# An antibody Fv against a bacterial DNA-binding protein

## The starting design and how it sits

We begin with an antibody Fv whose heavy and light chains both rest on the target, a DNA-binding protein from a Pseudomonadota bacterium.

Target sequence: MVEYLSEKALAKRWGIDFRTLQKWRCQGIGPPFIKIGIAVRYTPQSIKKFEKEHMHSATNNRRFSHKKNSSTTKK

Starting design: VH: EVQLVESGPGLVQPSQSLSITCTVSGFSLTSANVHWVRQSPGKGLEWLGVIWSNGDTEYNAAFISRLSITKDNSKSQVFFKMNSLQPNDTAVYYCDRSTMGIAGLDYWGQGTLVTVSA VL: DVLMTQSPLSLPVSLGDQASISCRSSQTSSGIIDASILEWYLQKPGQSPKLLIYKNSNRYYGVPDRFSGSGSGTDFTLKISRVEAEDLGVYYCFQISEDSYTFGGGTKLEIK

Computed backbone of the complex, before any changes:
Amino acid sequence: MVEYLSEKALAKRWGIDFRTLQKWRCQGIGPPFIKIGIAVRYTPQSIKKFEKEHMHSATNNRRFSHKKNSSTTKK
Amino acid sequence: EVQLVESGPGLVQPSQSLSITCTVSGFSLTSANVHWVRQSPGKGLEWLGVIWSNGDTEYNAAFISRLSITKDNSKSQVFFKMNSLQPNDTAVYYCDRSTMGIAGLDYWGQGTLVTVSA
Amino acid sequence: DVLMTQSPLSLPVSLGDQASISCRSSQTSSGIIDASILEWYLQKPGQSPKLLIYKNSNRYYGVPDRFSGSGSGTDFTLKISRVEAEDLGVYYCFQISEDSYTFGGGTKLEIK
Repeated sequence: MVEYLSEKALAKRWGIDFRTLQKWRCQGIGPPFIKIGIAVRYTPQSIKKFEKEHMHSATNNRRFSHKKNSSTTKK
Repeated sequence: EVQLVESGPGLVQPSQSLSITCTVSGFSLTSANVHWVRQSPGKGLEWLGVIWSNGDTEYNAAFISRLSITKDNSKSQVFFKMNSLQPNDTAVYYCDRSTMGIAGLDYWGQGTLVTVSA
Repeated sequence: DVLMTQSPLSLPVSLGDQASISCRSSQTSSGIIDASILEWYLQKPGQSPKLLIYKNSNRYYGVPDRFSGSGSGTDFTLKISRVEAEDLGVYYCFQISEDSYTFGGGTKLEIK
């Protein structure tokens, strides 16, 4: 039936830190999510839609650029 | 009705600090984020930073050494402070709202002109 | 250090024309998922910018359906199917990514 992914499971699927998903939720730019109690969950439908719209397709020029922060959290 | 209103000094001397207060109404600062954006003829629109609903801040790297954003949720006020102003900091300064659902800057203040002169 | 390049800088039109405004991001991917989104704003003379399009293609509340946003990755387009006088002004794109928030330089839509 419907398999709901936790943020850690989704982060593992995408090879990213789960804290990146937390920041994307704060920014409003990541995949849609739902809450079941206090738990954040992602539906397979929202994940597949997001992958279709936001995943890089195969290219001749696969590179992982060295990312320089253009903004920094300050406490 | 959602509103943001900037209140600033108008004129600032070179090397002095700028303080602007953004007063919000029609929403709670605990349920929305406030961004700061400036607009100048030379540089157009520039994003400066944000204070998130939980109070954390994020700054444009070019400004982080001289910019501080704070807020008082109970007064519905956000405070913008930028140090060491120079003439090229002359701009209209805006405070803007965003929320998780839209992410965009859906409400803007009217802006306040800040002029840096000798 | 993302640069957003808009073209054209100025777009003269007649009322009723179709208009197309382009925005290109210099952002390079840091991984297989790009969560960045693009937004479009209109600033009319003497006013603050107003949100038109969010998350690449969604019209904000009250925005007429003659406005449409499209594109993904690094290339984005705003189209106005039939320009009206109220559409004149300066259009800005704005890209939000995990740690970058960048406006384009603007495109002025004006009467021929």

Numbering runs sequentially along each chain, without a standard antibody scheme. All structures and binding effects here are computed, and none has been tested by experiment.

The light chain's CDR-L1 lies on a largely hydrophobic surface, with light I33 against target W14, W24, F50, E51 and M55, and light A35 against target W24 and I29. Nearby, the backbone of CDR-L3 hydrogen bonds to target K23 and Q27. Heavy W52 and M100 meet target C26, while heavy residues 56 to 59 run alongside the target's tail, from S71 to K75.

## Loop positions around the target's C26 and Q27

Our first variant, light T28→P in CDR-L1, is predicted to bind about as well as the start. Neither threonine nor the more rigid proline holds a lasting contact with the target. The pose moves, adding packing along CDR-L1 and giving up some heavy-chain contacts with the tail, changes that may offset each other. We keep threonine.

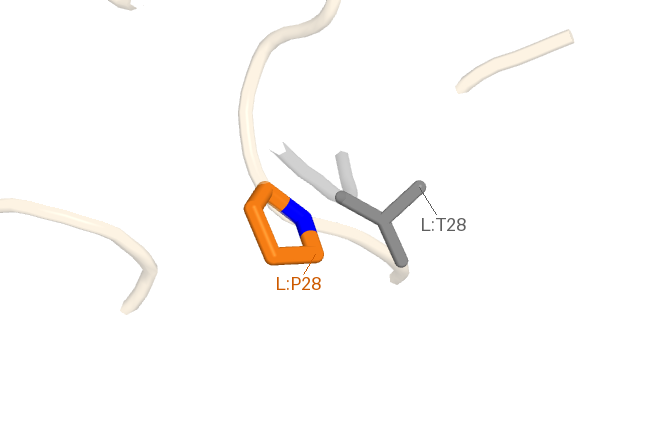
Light T28→P, with the old side chain in gray and the new one in orange; target residues, blue in close-ups, are too distant to appear here. Throughout, dashed lines are the polar contacts of just the one model drawn; the text follows the consensus of the predictions, so the two can differ.

With heavy N33→I in CDR-H1, the predicted effect is negative. Asparagine only grazes target C26, and with isoleucine the complex has no reliable placement, so we cannot read new contacts. A branched, nonpolar side chain may fit poorly here, though such a faint original contact explains little. Asparagine stays.

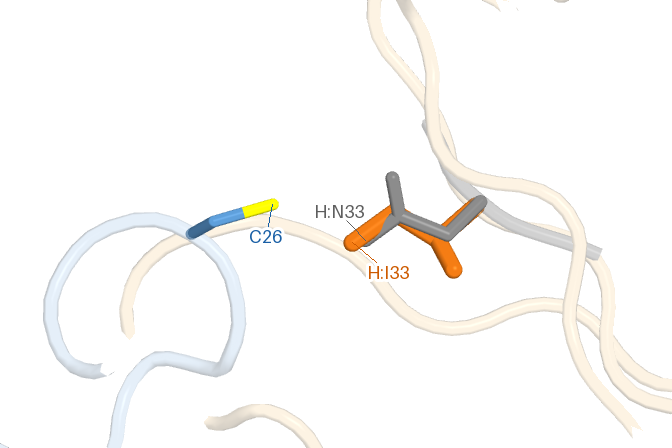
Heavy N33→I beside target C26, with the variant laid onto the earlier design's pose.

Light I96→Y, in CDR-L3, is predicted to bind more weakly. Isoleucine sits just within reach of target Q27 and I29, whereas the tyrosine variant yields no trustworthy pose. Perhaps the ring needs more space than this spot offers. The starting sequence remains the best design so far.

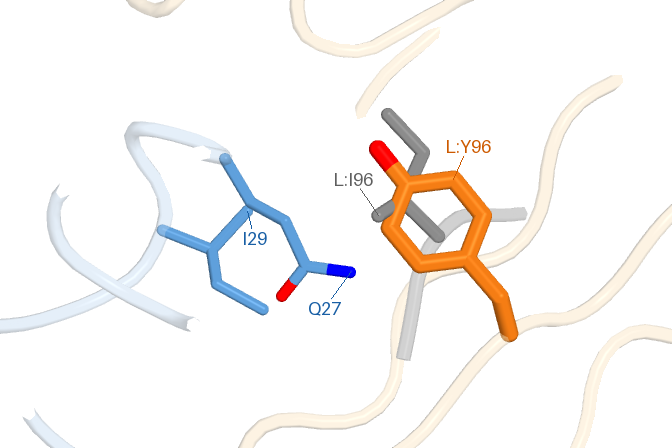
Light I96→Y with target Q27 and I29.

In the same loop, light E98→T is predicted to bind far more tightly. The backbone hydrogen bonds to target K23 and Q27 survive, but the side chain changes partners: glutamate leans on target K23, while threonine hydrogen bonds to target W24. A short hydroxyl-bearing side chain plausibly suits the tryptophan's ring NH, and it costs less to remove from water than a carboxylate. The gain comes despite lost hydrogen bonds between the backbones of light D34 and target H54, and from light K55 to target G28. We carry this substitution forward.

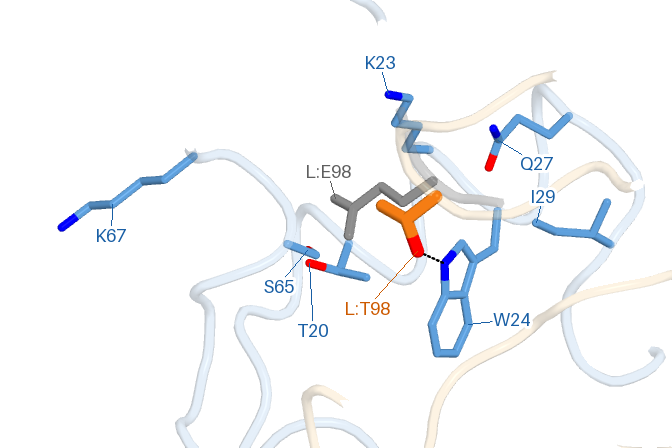
Light E98→T among target residues including K23, W24 and Q27.

## The light chain against the target's W24, Q27 and I29

Now take light A35→Y in CDR-L1, which underperforms the best design so far by a wide margin in silico. Alanine nestles against target W24, I29 and F50. Tyrosine keeps those partners, reaches target G30 and H54, and hydrogen bonds to that glycine's backbone. But the binder shifts, separating heavy A103 from target G28, light S29 from target H56 and light I33 from target E51. The ring seems to win its contacts at the expense of the wider fit, and we keep alanine.

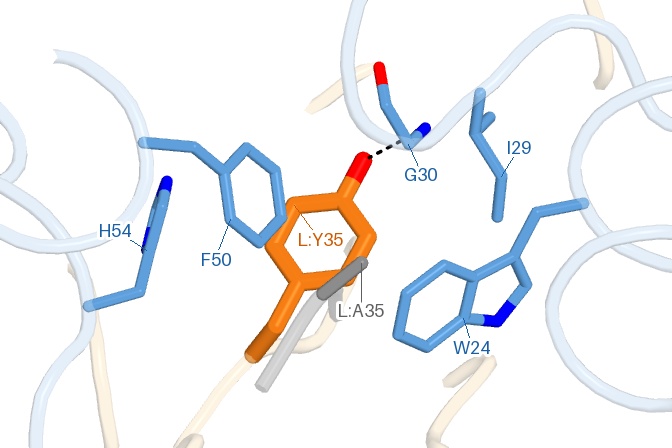
Light A35→Y with target W24, I29, G30, F50 and H54, the old binder laid onto the new pose.

For light Y101→L in CDR-L3, the predicted effect is strongly negative. Tyrosine hydrogen bonds to target Q27 and lies against target S71; leucine, shorter and lacking a hydroxyl, holds neither. The pose changes too, and heavy T57 loses its hydrogen bonds to target K74. The tyrosine's reach and polar tip probably help seat the binder, and it stays.

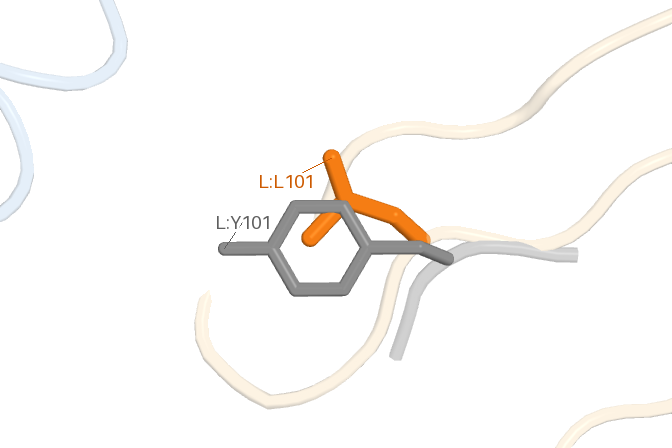
Light Y101→L, with the old binder laid onto the new pose and no target residue near enough to draw.

Over in CDR-L2, light K55→Y is predicted to bind much worse. In the best design so far this lysine only brushes target G28, although it hydrogen bonds to that backbone in the starting complex. The variant cannot be placed with confidence. A rigid ring may be a poor substitute for a flexible, charged chain, but the contacts do not account for so large a loss. We retain lysine.

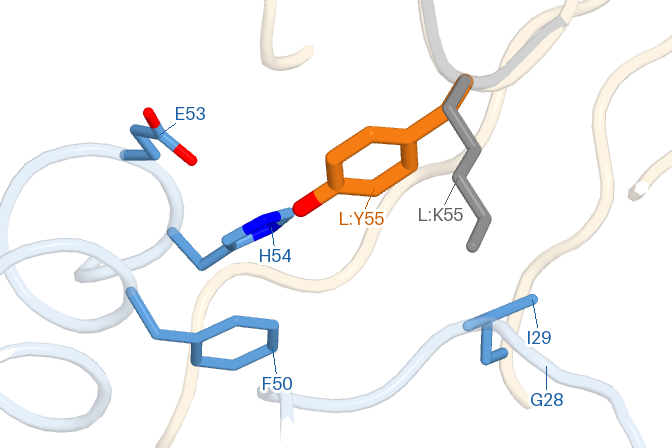
Light K55→Y laid onto the earlier design's pose, near target G28, I29, F50, E53 and H54.

Light A35→L, in CDR-L1, is predicted to bind worse. Leucine adds target H54 to alanine's partners, target W24, I29 and F50. Yet heavy A103, light S29 and light I33 lose the same packing as they do with tyrosine here. Hydrophobic character apparently cannot make up for extra bulk, so alanine remains.

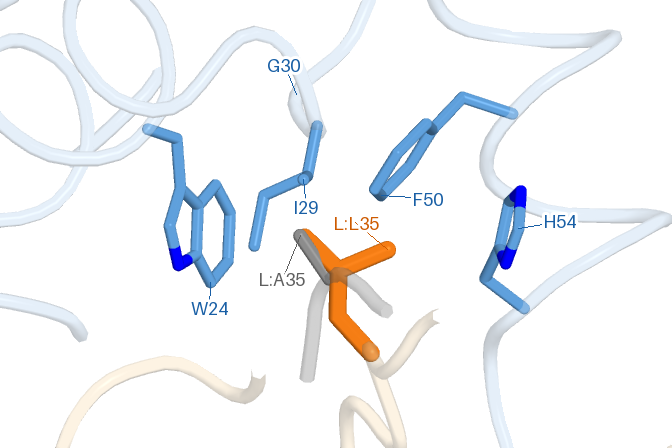
Light A35→L with target W24, I29, G30, F50 and H54.

At the same position, light A35→R is predicted to bind far more weakly. Alanine's compact contact gives way to a complex with no dependable pose. Arginine brings both length and charge to a mostly nonpolar patch, a likely reason it fares worse than leucine. We leave it behind.

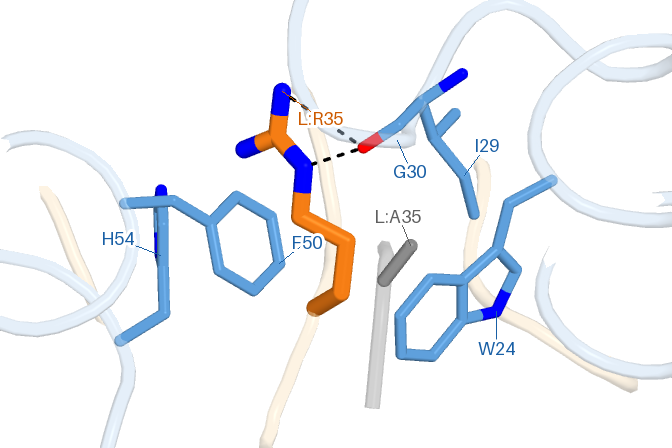
Light A35→R with target W24, I29, G30, F50 and H54.

Light S97→Y in CDR-L3 underperforms in silico. Both residues hydrogen bond to target Q27 through their backbone, so the ring adds no steady contact of its own. Elsewhere, light D34 gains packing against target H56. These contacts leave the decline unexplained, and serine stays.

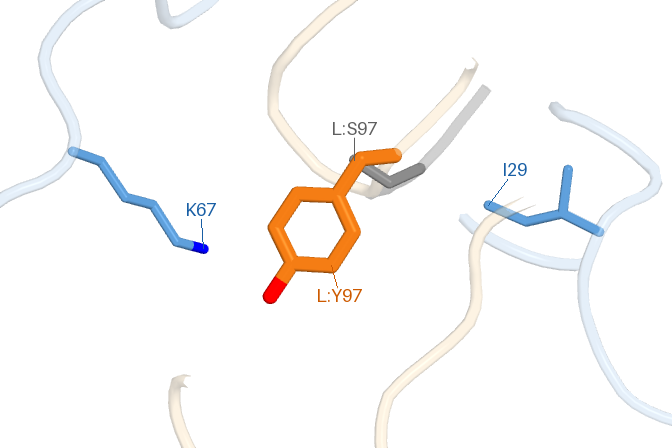
Light S97→Y with target I29 and K67.

## CDR-H2 along the target's tail

Turning to the heavy chain, T57→E leaves predicted binding about unchanged. Threonine hydrogen bonds to the backbone of target K74 through both its own backbone and its side chain; glutamate has no lasting contact. As the pose moves, heavy E58 lets go of target S71, and heavy Y59 loses its backbone bond to target T72. Light K55 regains its bond to target G28, which may compensate, or these tail contacts may simply be worth little. We keep threonine.

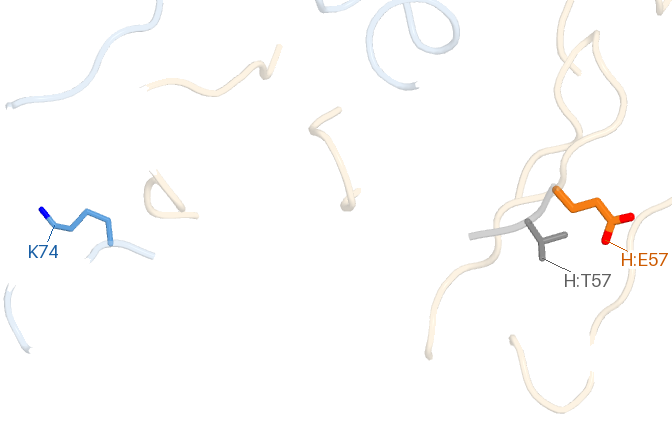
Heavy T57→E beside target K74.

Next door, heavy E58→Q is predicted to bind better. Glutamate forms a salt bridge with target K23, hydrogen bonds to target S71 and rests against target S71 and T73. Glutamine, similar in size but neutral, merely skims target K23 and Q27, so the local contacts do not explain the gain. Across the interface, however, light D34 recovers its backbone bond to target H54 and its packing against target H56. Removing the charge may ease burial or let CDR-L1 settle more favorably. This variant becomes the best design so far.

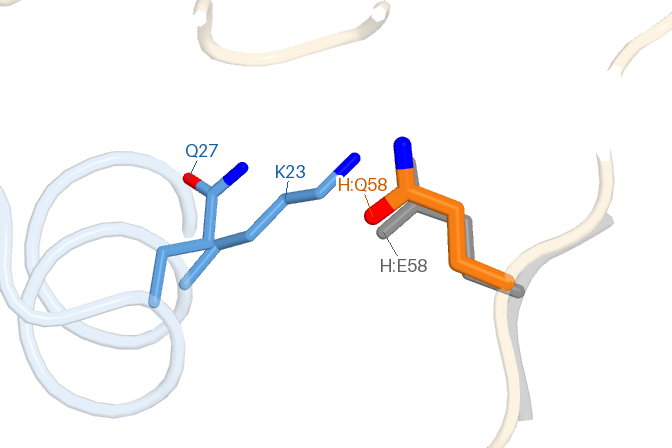
Heavy E58→Q with target K23 and Q27, the old binder laid onto the new pose.

## CDR-L1 and the target's aromatic surface

With heavy Q58 in place, we revisit light A35→L, and the predicted effect is negative. Alanine here touches target W24 and I29, and leucine extends to target F50 and H54 as well. The binder moves, and target H56 loses both its backbone bond with light I32 and its packing with light D34. Again, added bulk appears to disturb neighboring contacts. Alanine stays.

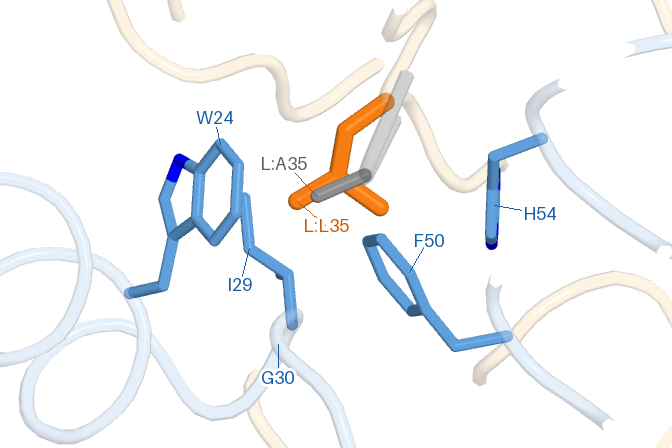
Light A35→L among target W24, I29, G30, F50 and H54.

Light I32→P is neutral in its predicted effect. The backbone hydrogen bond to target H56 persists, and proline adds a contact with target I16. Since proline has no backbone NH, that bond presumably uses its carbonyl, which either residue can supply. The extra packing brings no clear benefit, and we keep isoleucine.

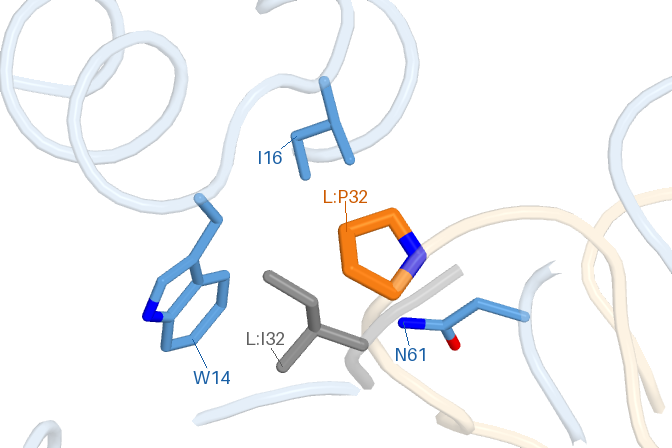
Light I32→P with target W14, I16 and N61, the old binder laid onto the new pose.

The variant light S30→N performs about the same in silico as the best design so far. Although the pose shifts, neither small polar residue keeps hold of the target, which fits a position contributing little directly. Serine remains.

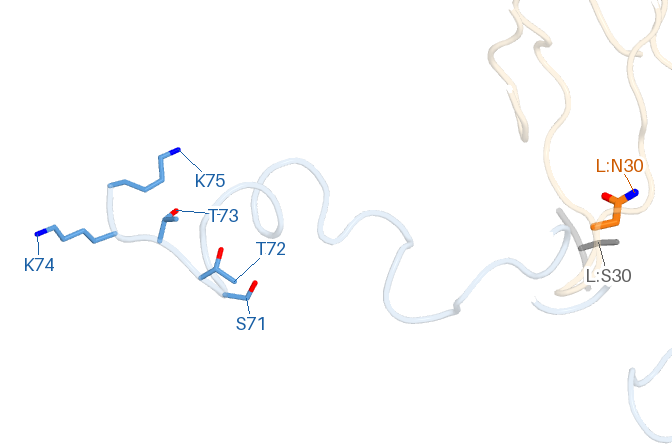
Light S30→N with the target's tail from S71 to K75.

## CDR-H2 near the target's C26 and K75

Heavy W52→Y outperforms the best design so far in silico. At this stage tryptophan lies against target C26, while tyrosine contacts both target C26 and Q27. Heavy M100 also moves from target F33 to C26, and light K55 regains its hydrogen bond to the backbone of target G28. The smaller ring may let both chains close more snugly around this end of the target's helix. We carry tyrosine forward.

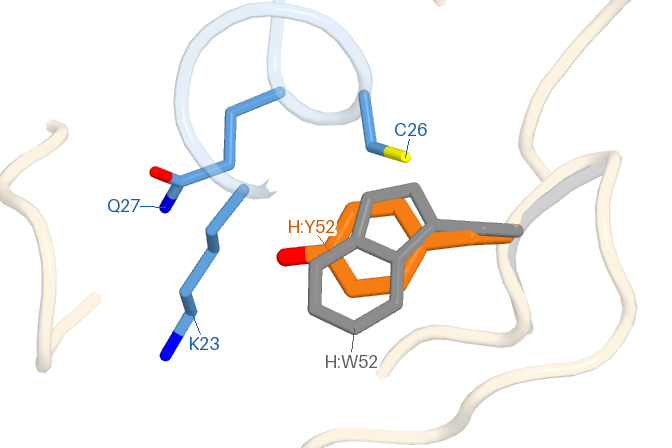
Heavy W52→Y with target K23, C26 and Q27, the old binder laid onto the new pose.

With heavy G55→R, predicted binding is essentially level. Neither glycine nor arginine makes a persistent target contact, suggesting that the long, charged side chain can stay in solvent. We keep glycine.

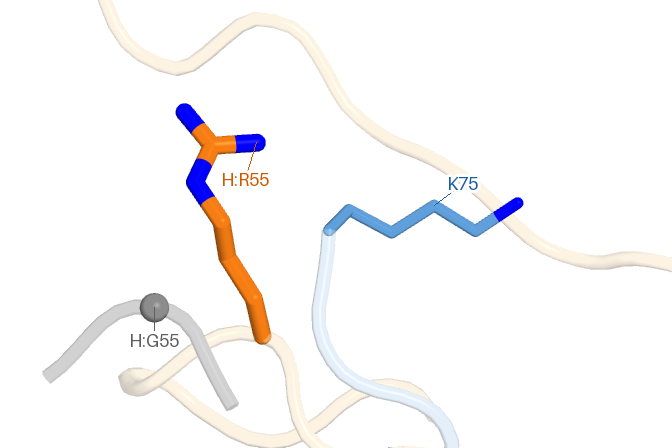
Heavy G55→R near target K75.

## The whole interface

The best design overall is light E98→T + heavy E58→Q + heavy W52→Y. It is predicted to bind far better than the start, and its interface is modeled with confidence.

Final design: VH: EVQLVESGPGLVQPSQSLSITCTVSGFSLTSANVHWVRQSPGKGLEWLGVIYSNGDTQYNAAFISRLSITKDNSKSQVFFKMNSLQPNDTAVYYCDRSTMGIAGLDYWGQGTLVTVSA VL: DVLMTQSPLSLPVSLGDQASISCRSSQTSSGIIDASILEWYLQKPGQSPKLLIYKNSNRYYGVPDRFSGSGSGTDFTLKISRVEAEDLGVYYCFQISTDSYTFGGGTKLEIK

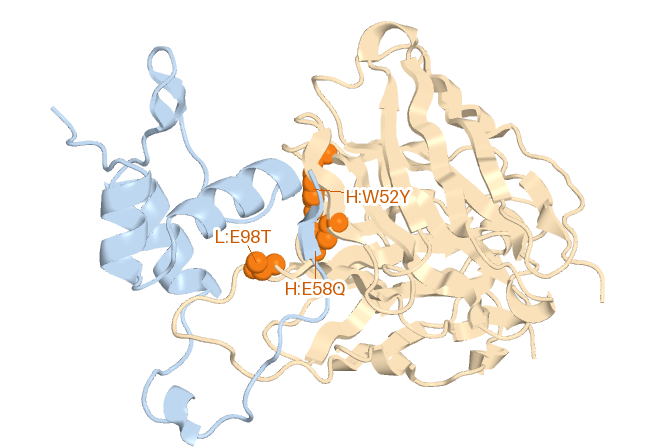
The whole final complex, with the target in pale blue, the binder in pale orange and side chains that differ from the start as orange spheres.

So what does this target want from a binder? Around its K23 to I29 stretch, the predictions favor modest size and well-placed polar groups. That means threonine at light 98 to hydrogen bond with target W24, tyrosine at light 101 to reach target Q27, and tyrosine over tryptophan at heavy 52. Neutral glutamine is preferred to glutamate at heavy 58; in the final model it hydrogen bonds to target K23, while light D99 supplies a salt bridge to that lysine.

On the target's aromatic surface, the models rely on hydrophobic packing by light I33, a position these variants leave untested, and on backbone bonds from light I32 and D34 to target H56 and H54, respectively. They favor a small alanine at light 35 over leucine, tyrosine or arginine.

The predictions also argue against tyrosine at light 55, 96 or 97, leucine at light 101 and isoleucine at heavy 33. They are largely indifferent to the substitutions tried at light 28, 30 and 32 and heavy 55 and 57. Above all, they favor side chains that fit with the surrounding loops, even when a larger one would touch more of the target.